The target is an acyl-CoA thioesterase from Halobacteriales: MSADTYTYTIDVRFRDLDPRSHANHAVYISYCEQAKAALFEEVLTVSLADAPTVVRSLDIEYERAVTLGDRIEVAIGVGHLGRTSYALEYDLGVEDERVATARTMSVRLDSEGTPEPLPDSWRERLGPYHDEA

The starting binder is a nanobody, numbered sequentially along its chain: QVQLVETGGGLVQAGGSLRLSCAASGNTSNIENIGWYRQAPGKQRELVAAINSGGGTTYADSVQGRFTISRDNAKNAVYLQMNSLTPEDTAVYFCNALVPLDPSGTRFHGYWGQGTQVTVSS

Predicted complex (target, then binder):
Amino acid sequence: MSADTYTYTIDVRFRDLDPRSHANHAVYISYCEQAKAALFEEVLTVSLADAPTVVRSLDIEYERAVTLGDRIEVAIGVGHLGRTSYALEYDLGVEDERVATARTMSVRLDSEGTPEPLPDSWRERLGPYHDEA
Amino acid sequence: QVQLVETGGGLVQAGGSLRLSCAASGNTSNIENIGWYRQAPGKQRELVAAINSGGGTTYADSVQGRFTISRDNAKNAVYLQMNSLTPEDTAVYFCNALVPLDPSGTRFHGYWGQGTQVTVSS
């Protein structure tokens, strides 16, 4: 049984590119953050800014460059649901061709910055996106 | 392992300036890209500025012309000069560094700093 993926579309802007029409590597991280915020709003029904989590790690692989006018489709799956932590897996594509992949590991924090358990509602709502055997 | 420490945040009046510093330590010889991101209350984390190993830079539209990113390779540090600050620039500012995972040059691990608060009062 395969998990669902959450998809979000981003248009490459002129300012995303350097003068040689190449996106800085940092811009791809921004695309992931934009898609994550949309997932939080639509799936978890919370604002990402009001869900205090911290990114503990990031791995990213670049496959090919994006250019002005490209429409990036960001597909998000859940790679891990721990007690206080979760992993998101990102697949960035243009016209069915992969341009990058990324994986983040994040920890949910309480108001004092201490790791706290993921809410049961997060587990329930993220579950369809988690391919747990 | 790479550790990043942001400094230079604080409280400043609108129209003022701050200079943020991101100091990298540890296994820093292969850092390919360093970027500044910020997260304001009620907003997503967004890219502010980044600089690659070749000196290429990018800036968010909202900061173009006001902010300047620069790199001092001898000190393993990246600076963000922030001028003409407005209350909309209030945020926690994070530094991120991308380090190659292998010789292919396509796979990277990203390290994050703890963040530094910038507050711009009206």
């Amino acid at each position: 049984m395969s998990a669902d993926t959450y998809t979000y579309t981003i248009d490459v802007r002129f300012r995303d590119l350097d003068p040689r029409s190449h996106a800085n590597h940092a811009v791809y991280i921004s695309y992931c953050e934009q898609a994550k915020a949309a997932l939080f709003e639509e799936v978890l029904t919370v604002s990402l800014a009001d869900a205090p989590t911290v990114v503990r790690s990031l791995d990213i692989e670049y496959e090919r460059a994006v250019t002005l006018g490209d429409r990036i489709e960001v597909a998000i799956g859940v790679g891990h649901l721990g007690r206080t932590s979760y992993a998101l897996e990102y697949d960035l594509g243009v016209e069915d061709e992969r341009v990058a992949t990324a994986r983040t590991m994040s920890v949910r924090l309480d108001s004092e910055g201490t790791p706290e358990p993921l809410p049961d509602s997060w587990r329930e709502r993220l579950g369809p996106y988690h391919d747990e055997a | 392992q790479v550790q990043l420490v942001e400094t230079g945040g604080g409280l400043v009046q609108a129209g003022g300036s701050l200079r943020l510093s991101c100091a990298a330590s540890g296994n820093t010889s292969n850092i390919e890209n360093i970027g500044w991101y910020r997260q304001a209350p009620g907003k997503q984390r967004e890219l502010v500025a980044a600089i690659n190993s070749g000196g290429g830079t990018t800036y968010a539209d909202s900061v173009q012309g006001r902010f300047t990113i620069s790199r001092d390779n001898a000190k393993n540090a990246v600076y963000l000069q922030m001028n003409s600050l407005t209350p909309e620039d209030t945020a926690v500012y994070f530094c991120n560094a991308l380090v190659p995972l292998d010789p292919s040059g396509t796979r990277f691990h990203g390290y994050w700093g703890q963040g530094t608060q910038v507050t711009v009062s009206s």

Every structure and binding outcome here is a prediction from modeled complexes, not a measurement.

## Variant 1: N33F and R107Q

In the binder's CDR1, Asn33 hydrogen-bonds to target Asn24 and rests against His25. In CDR3, Arg107 lies against target Glu61. With both swaps, predicted affinity falls sharply. The variant has no reliable pose, and we can't tell which swap is responsible.

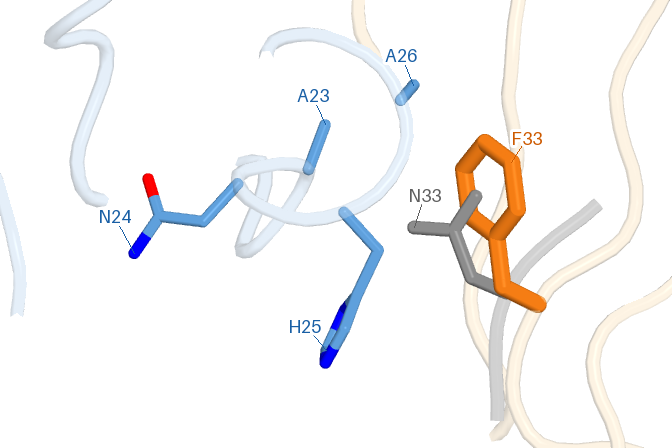
N33F beside target Asn24 and His25, with the old side chain gray, the new one orange and target residues blue. Only one of the repeated predictions is pictured each time, with dashes for its possible hydrogen bonds; the text follows the consensus of the predictions, so the two can differ.

## Variant 2: T57A and G110N

Binder Thr57, in CDR2, grazes target Asp18, while Gly110, in CDR3, pairs backbone to backbone with target Leu58. Given these swaps, predicted binding drops steeply, and no dependable pose emerges. A side chain at 110 may crowd the backbone pairing, though T57A could also contribute.

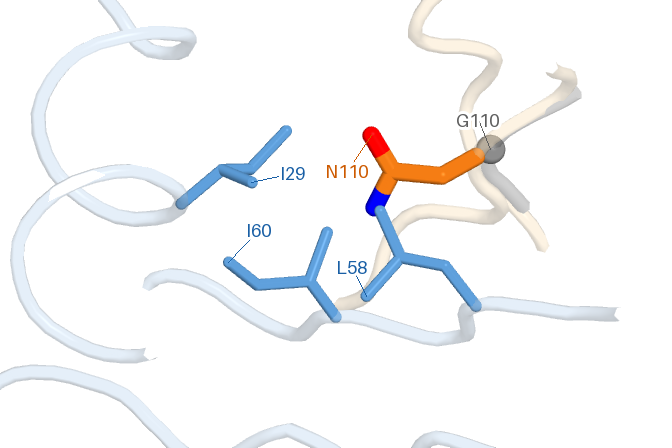
G110N laid onto the earlier pose, near target Ile29, Leu58 and Ile60.

## Variant 3: N33Y

This single swap replaces the binder asparagine that meets target Asn24 and His25. It yields a looser predicted binder, with an uncertain pose. A compact amide probably suits this spot better than a bulky ring.

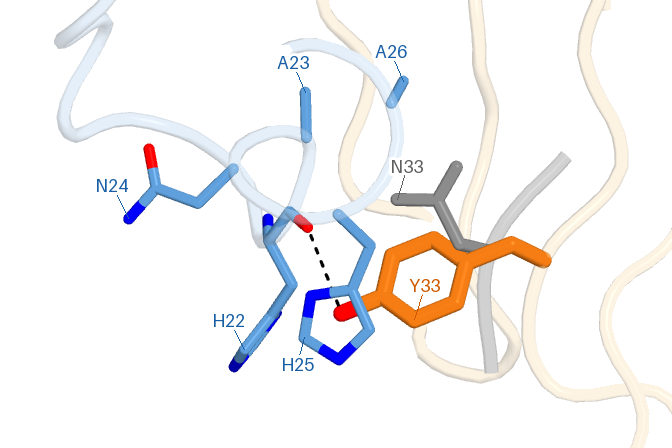
N33Y near target Asn24, His25 and Ala26.

## Variant 4: R107N and F108N

Binder Arg107 touches target Glu61. Its neighbor Phe108 packs against target His25 and Tyr62 and makes a backbone hydrogen bond with Ile60. Carrying two asparagines here, the binder is predicted to be much weaker than the current lead, still the starting design. No pose is trustworthy. Losing the ring, the long charged chain or both could explain it.

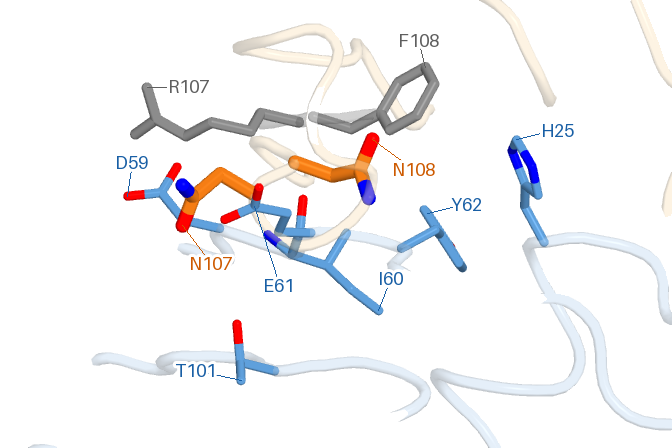
R107N and F108N laid onto the earlier pose, near target His25, Ile60, Glu61 and Tyr62.

## Variant 5: L98E

Binder Leu98, in CDR3, sits against target His25 and Ile29. The model says glutamate greatly weakens the interface, and it settles on no clear pose. This patch probably needs nonpolar packing, and burying a charge is costly.

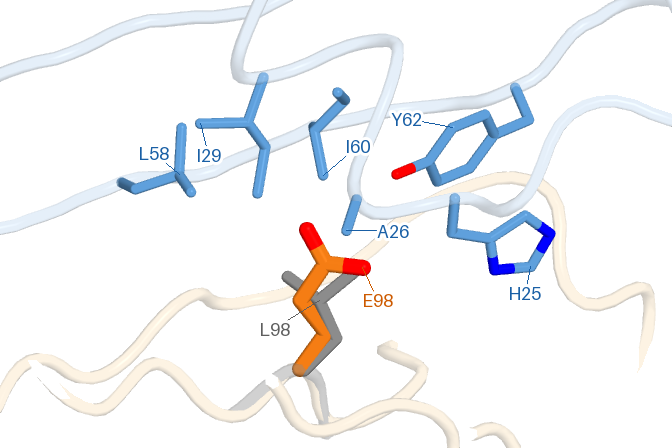
L98E laid onto the earlier pose, near target His25, Ile29 and Tyr62.

## Variant 6: T58I

Binder Thr58, in CDR2, hydrogen-bonds to the backbone of target Arg15 and leans on Asn24. The predicted verdict on isoleucine is a gain, so this becomes the current lead. Ile58 gives up the hydrogen bond, keeps Asn24 and adds packing against target Asp18. A snug fit against this loop apparently outweighs the polar contact.

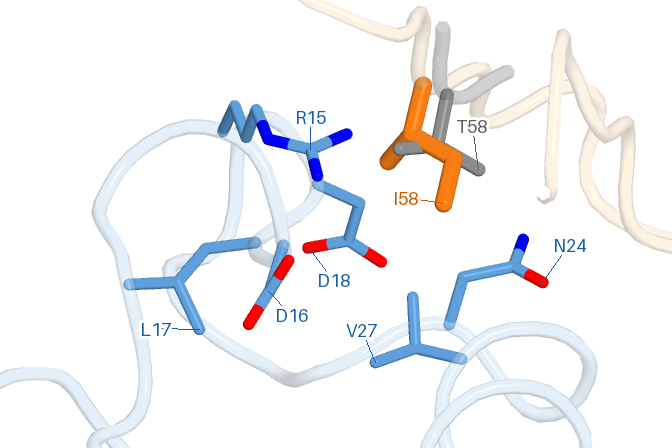
T58I near target Arg15, Asp18 and Asn24.

## Variant 7: N33Y and L98F

Both binder residues touch target His25, with Asn33 also bonding to Asn24 and Leu98 reaching Ile29. Predicted affinity decreases greatly, and the pose is unresolved. N33Y was already unfavorable alone, so the cost of phenylalanine is unclear, but two new rings may crowd His25.

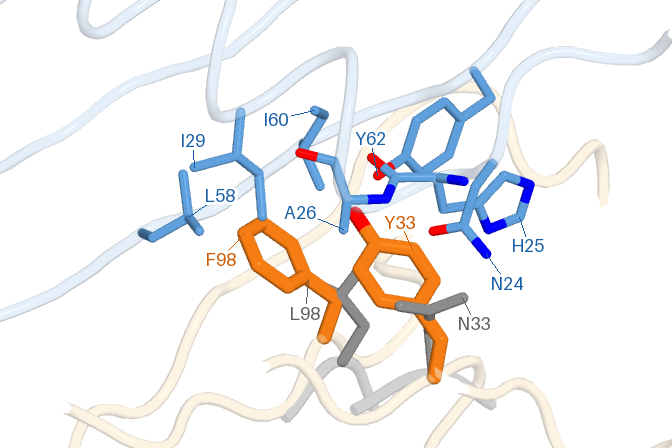
N33Y and L98F laid onto the earlier pose, near target Asn24, His25 and Ile29.

## Variant 8: N33G and I58N

Binder Asn33 contacts target Asn24 and His25, and Ile58 covers Asp18 and Asn24. With these swaps, modeled binding drops a long way and no convincing pose remains. Changing both may leave target Asn24 poorly supported.

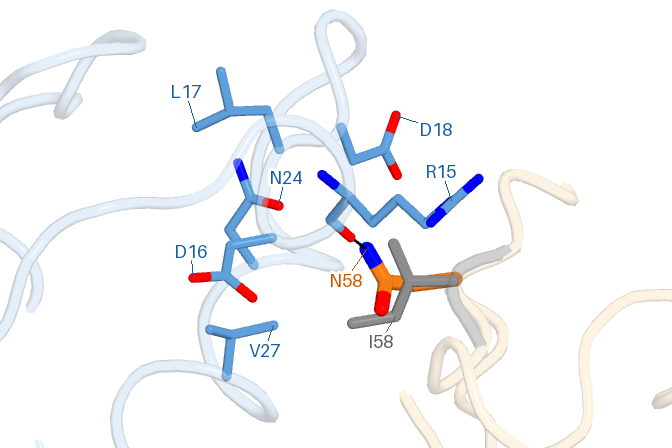
I58N near target Asp18 and Asn24.

## Variant 9: G56L and T106R

Binder Gly56, in CDR2, only brushes target Asn24. Thr106, in CDR3, shares a backbone hydrogen bond with target Tyr62. Together the swaps yield a tighter predicted binder, and both carry forward. Leu56 now packs against target Asp18, Pro19 and Arg20, while Arg106 keeps the backbone bond and adds a salt bridge to target Glu63. Either addition could account for the gain.

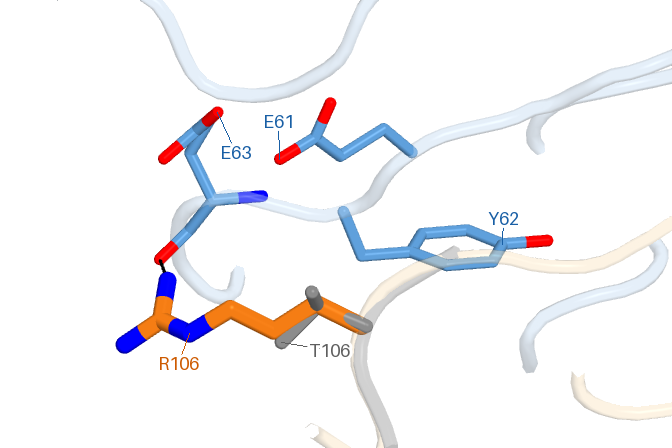
T106R beside target Glu61, Tyr62 and Glu63.

## Variant 10: L101F

Binder Leu101, in CDR3, makes glancing contact with target Asp59. Carrying phenylalanine, the binder is predicted to be about as strong as the current lead, which stays in place. The ring finds no lasting partner. Binder Arg107 gains a salt bridge to target Glu61, while binder His109 loses its hydrogen bond to the backbone of target Leu58. These changes may cancel.

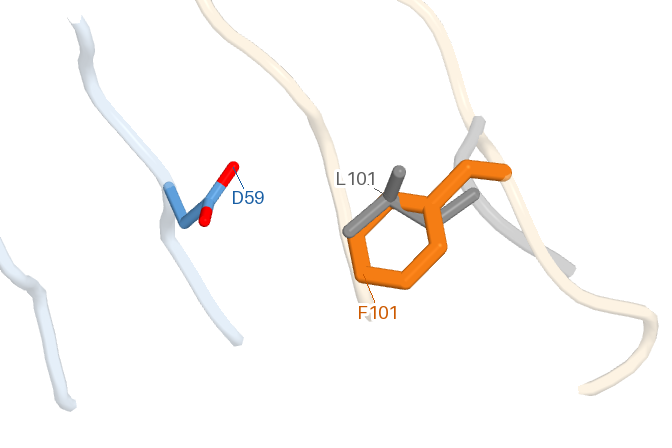
L101F near target Asp59.

## Variant 11: Y59W and G110M

Binder Tyr59, in CDR2, skims target Arg15, and Gly110 pairs with the backbone of target Leu58. The model says these swaps weaken the interface severely.

Trp59 still only skims Arg15. Met110 keeps the backbone bond and packs against target Ile29 and Leu58. However, binder Asn33, Tyr37 and Ile58 lose their packing on target His25, Ile29 and Asp18, respectively. The added bulk may wedge the surfaces apart, so new local contacts need not mean a better interface.

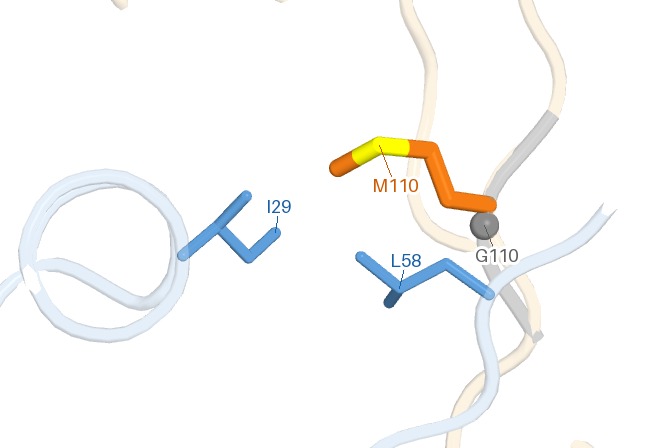
G110M beside target Ile29 and Leu58.

## Variant 12: Y59F and N96G

Both binder residues make only light contact, Tyr59 with target Arg15, and Asn96, in CDR3, with target Ile29 and Leu58. The predicted verdict is a large loss.

Neither new residue holds a target contact. Binder Tyr37 loses both its packing on target Ile29 and its hydrogen bond to the Ala26 backbone, and binder Ile58 leaves target Asp18. One of the replaced residues may help position the binding face.

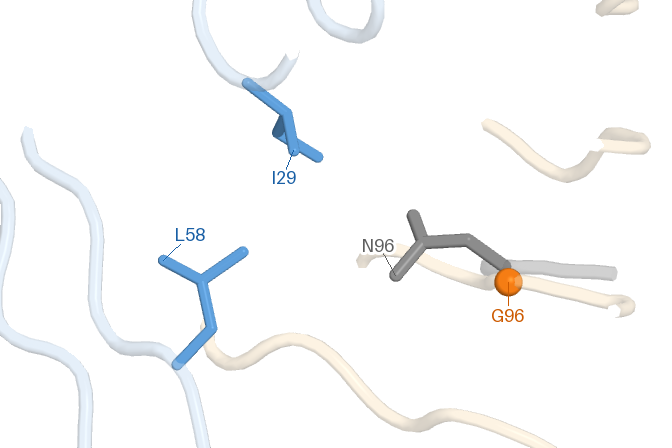
N96G near target Ile29 and Leu58.

## Variant 13: L98T

We return to the binder leucine that packs against target His25 and Ile29. With threonine, predicted affinity decreases sharply. Thr98 hydrogen-bonds to His25 but loses the packing. As with glutamate, a polar group seems a poor substitute for leucine's nonpolar surface.

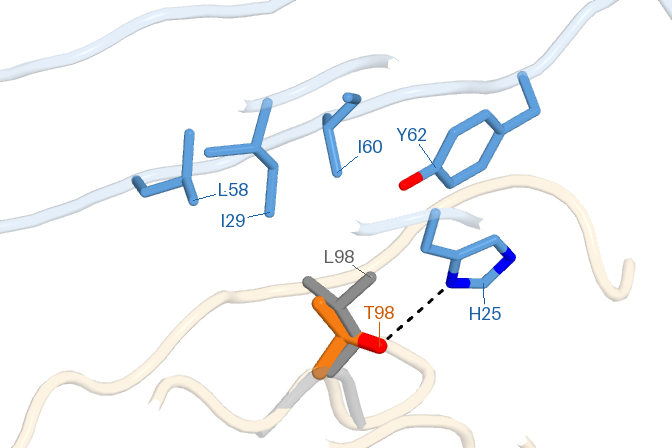
L98T near target His25 and Ile29.

## Variant 14: F108W and G110L

Binder Phe108 lies against target His25 and Tyr62, and it and Gly110 bond to the backbone of target Ile60 and Leu58. Given both swaps, predicted binding falls steeply, without a credible pose. Either larger side chain could keep CDR3 from lying close along the target's strand.

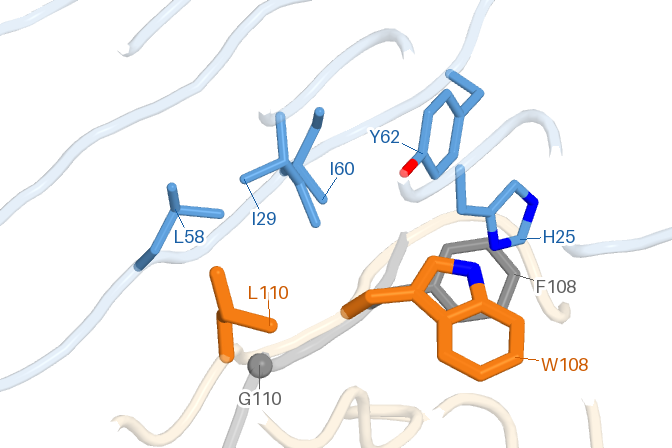
F108W and G110L laid onto the lead's complex region, near target His25, Leu58, Ile60 and Tyr62.

## Variant 15: F108L

Here only binder Phe108 changes, the ring that touches both target His25 and Tyr62. Leucine yields a looser predicted binder. It keeps the backbone bond to target Ile60 and the packing on Tyr62, but loses His25. Spanning both target rings seems to take a side chain of about phenylalanine's size and shape.

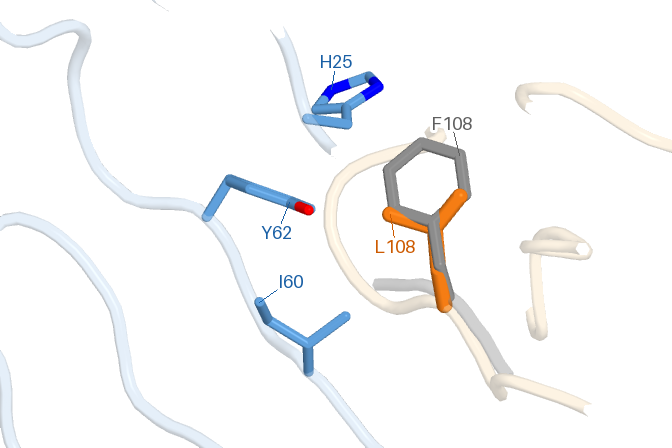
F108L near target His25, Ile60 and Tyr62.

## Variant 16: Y59S and F108Y

Binder Tyr59 lightly touches target Arg15, and Phe108 contacts target His25, Ile60 and Tyr62. Carrying both swaps, the binder is predicted to be stronger, and it becomes the current lead.

Tyr108 preserves phenylalanine's contacts, and Ser59 still only grazes Arg15. The new packing appears elsewhere, between binder Ile58 and target Leu17, and between binder Gln64 and target Arg15. A smaller residue at 59 may let this region settle closer, but neither swap is tested alone.

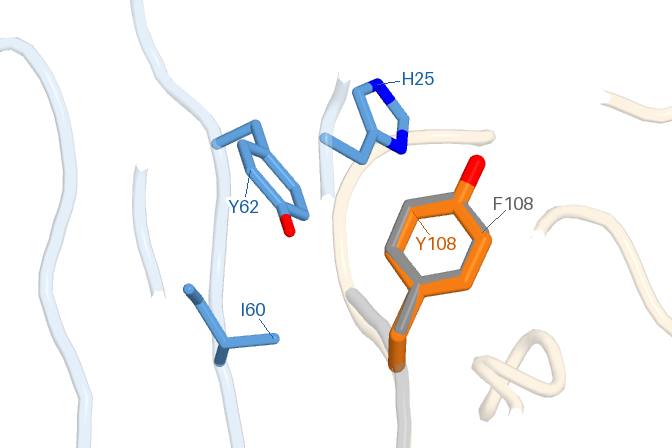
F108Y near target His25, Ile60 and Tyr62.

## Variant 17: N52V and R107V

Binder Asn52, in CDR2, brushes target Asp18 and Asn24, while Arg107 rests on target Glu61. The model says the two valines weaken the interface greatly, leaving the pose in doubt. Valine cannot match arginine's reach or charge, though N52V may share the blame.

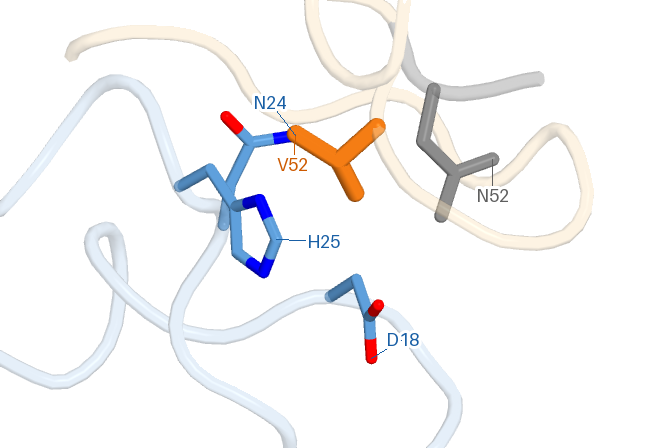
N52V laid onto the earlier pose, near target Asp18, Asn24 and His25.

## Variant 18: R107F

This swap alone replaces the binder arginine lying against target Glu61. The predicted verdict is a large loss. The binder adopts a different pose, with Phe107 against target Glu33, Gln34 and Ala37 on a helix. Arginine's long, positive side chain probably helps hold CDR3 by the acidic strand, consistent with the losses in every variant that replaces it.

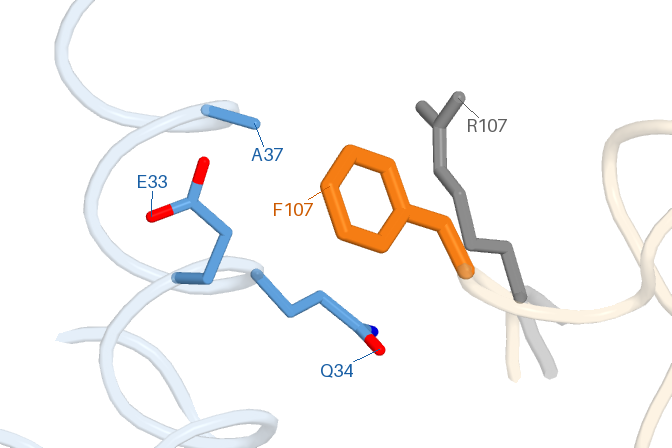
R107F near target Glu33, Gln34 and Ala37, with the old binder laid onto the new pose.

## What this target wants

The best design overall is variant 16, carrying G56L, T58I, Y59S, T106R and F108Y. It has a confidently modeled interface and is predicted to bind far better than the start.

Its sequence is: QVQLVETGGGLVQAGGSLRLSCAASGNTSNIENIGWYRQAPGKQRELVAAINSGGLTISADSVQGRFTISRDNAKNAVYLQMNSLTPEDTAVYFCNALVPLDPSGRRYHGYWGQGTQVTVSS

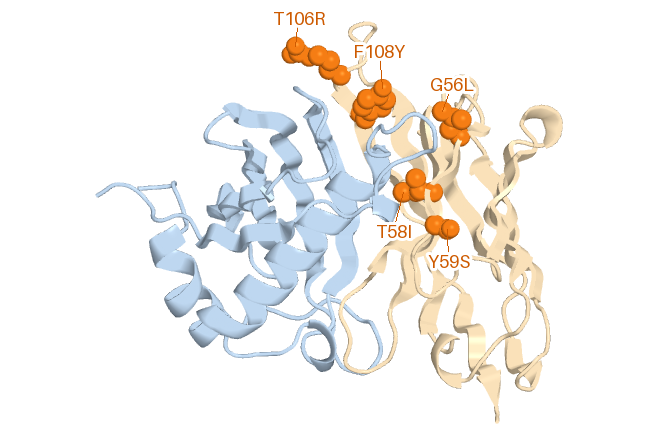
The final complex, with the target pale blue, the binder pale orange and side chains that differ from the start as orange spheres.

The predictions favor a CDR3 that runs along the target's strand, with binder positions 106, 108 and 110 pairing with the backbone of target Tyr62, Ile60 and Leu58. Arginines at 106 and 107 suit the acidic side chains there, and in the final design Arg106 bridges to both target Glu61 and Glu63. Binder His109 hydrogen-bonds to target Asp59. Glycine is the safest choice at 110, although its replacements are only tested alongside other swaps.

Around target His25, the predictions favor a compact asparagine at binder position 33, a nonpolar leucine at 98, and tyrosine or phenylalanine at 108. On the target loop around Asp18, they favor aliphatic packing from binder Ile58 and possibly Leu56, with a small residue at 59 perhaps helping.

The binder's framework also contributes, though it is never varied. Tyr37, Leu47 and Trp112 cover target Ala26, Val27 and Ile29, and binder Asp61 forms a salt bridge with target Arg15.

What the predictions discourage is a ring at binder position 33, a polar or charged residue at 98, losing the ring at 108, replacing Arg107, and probably any bulk at 110.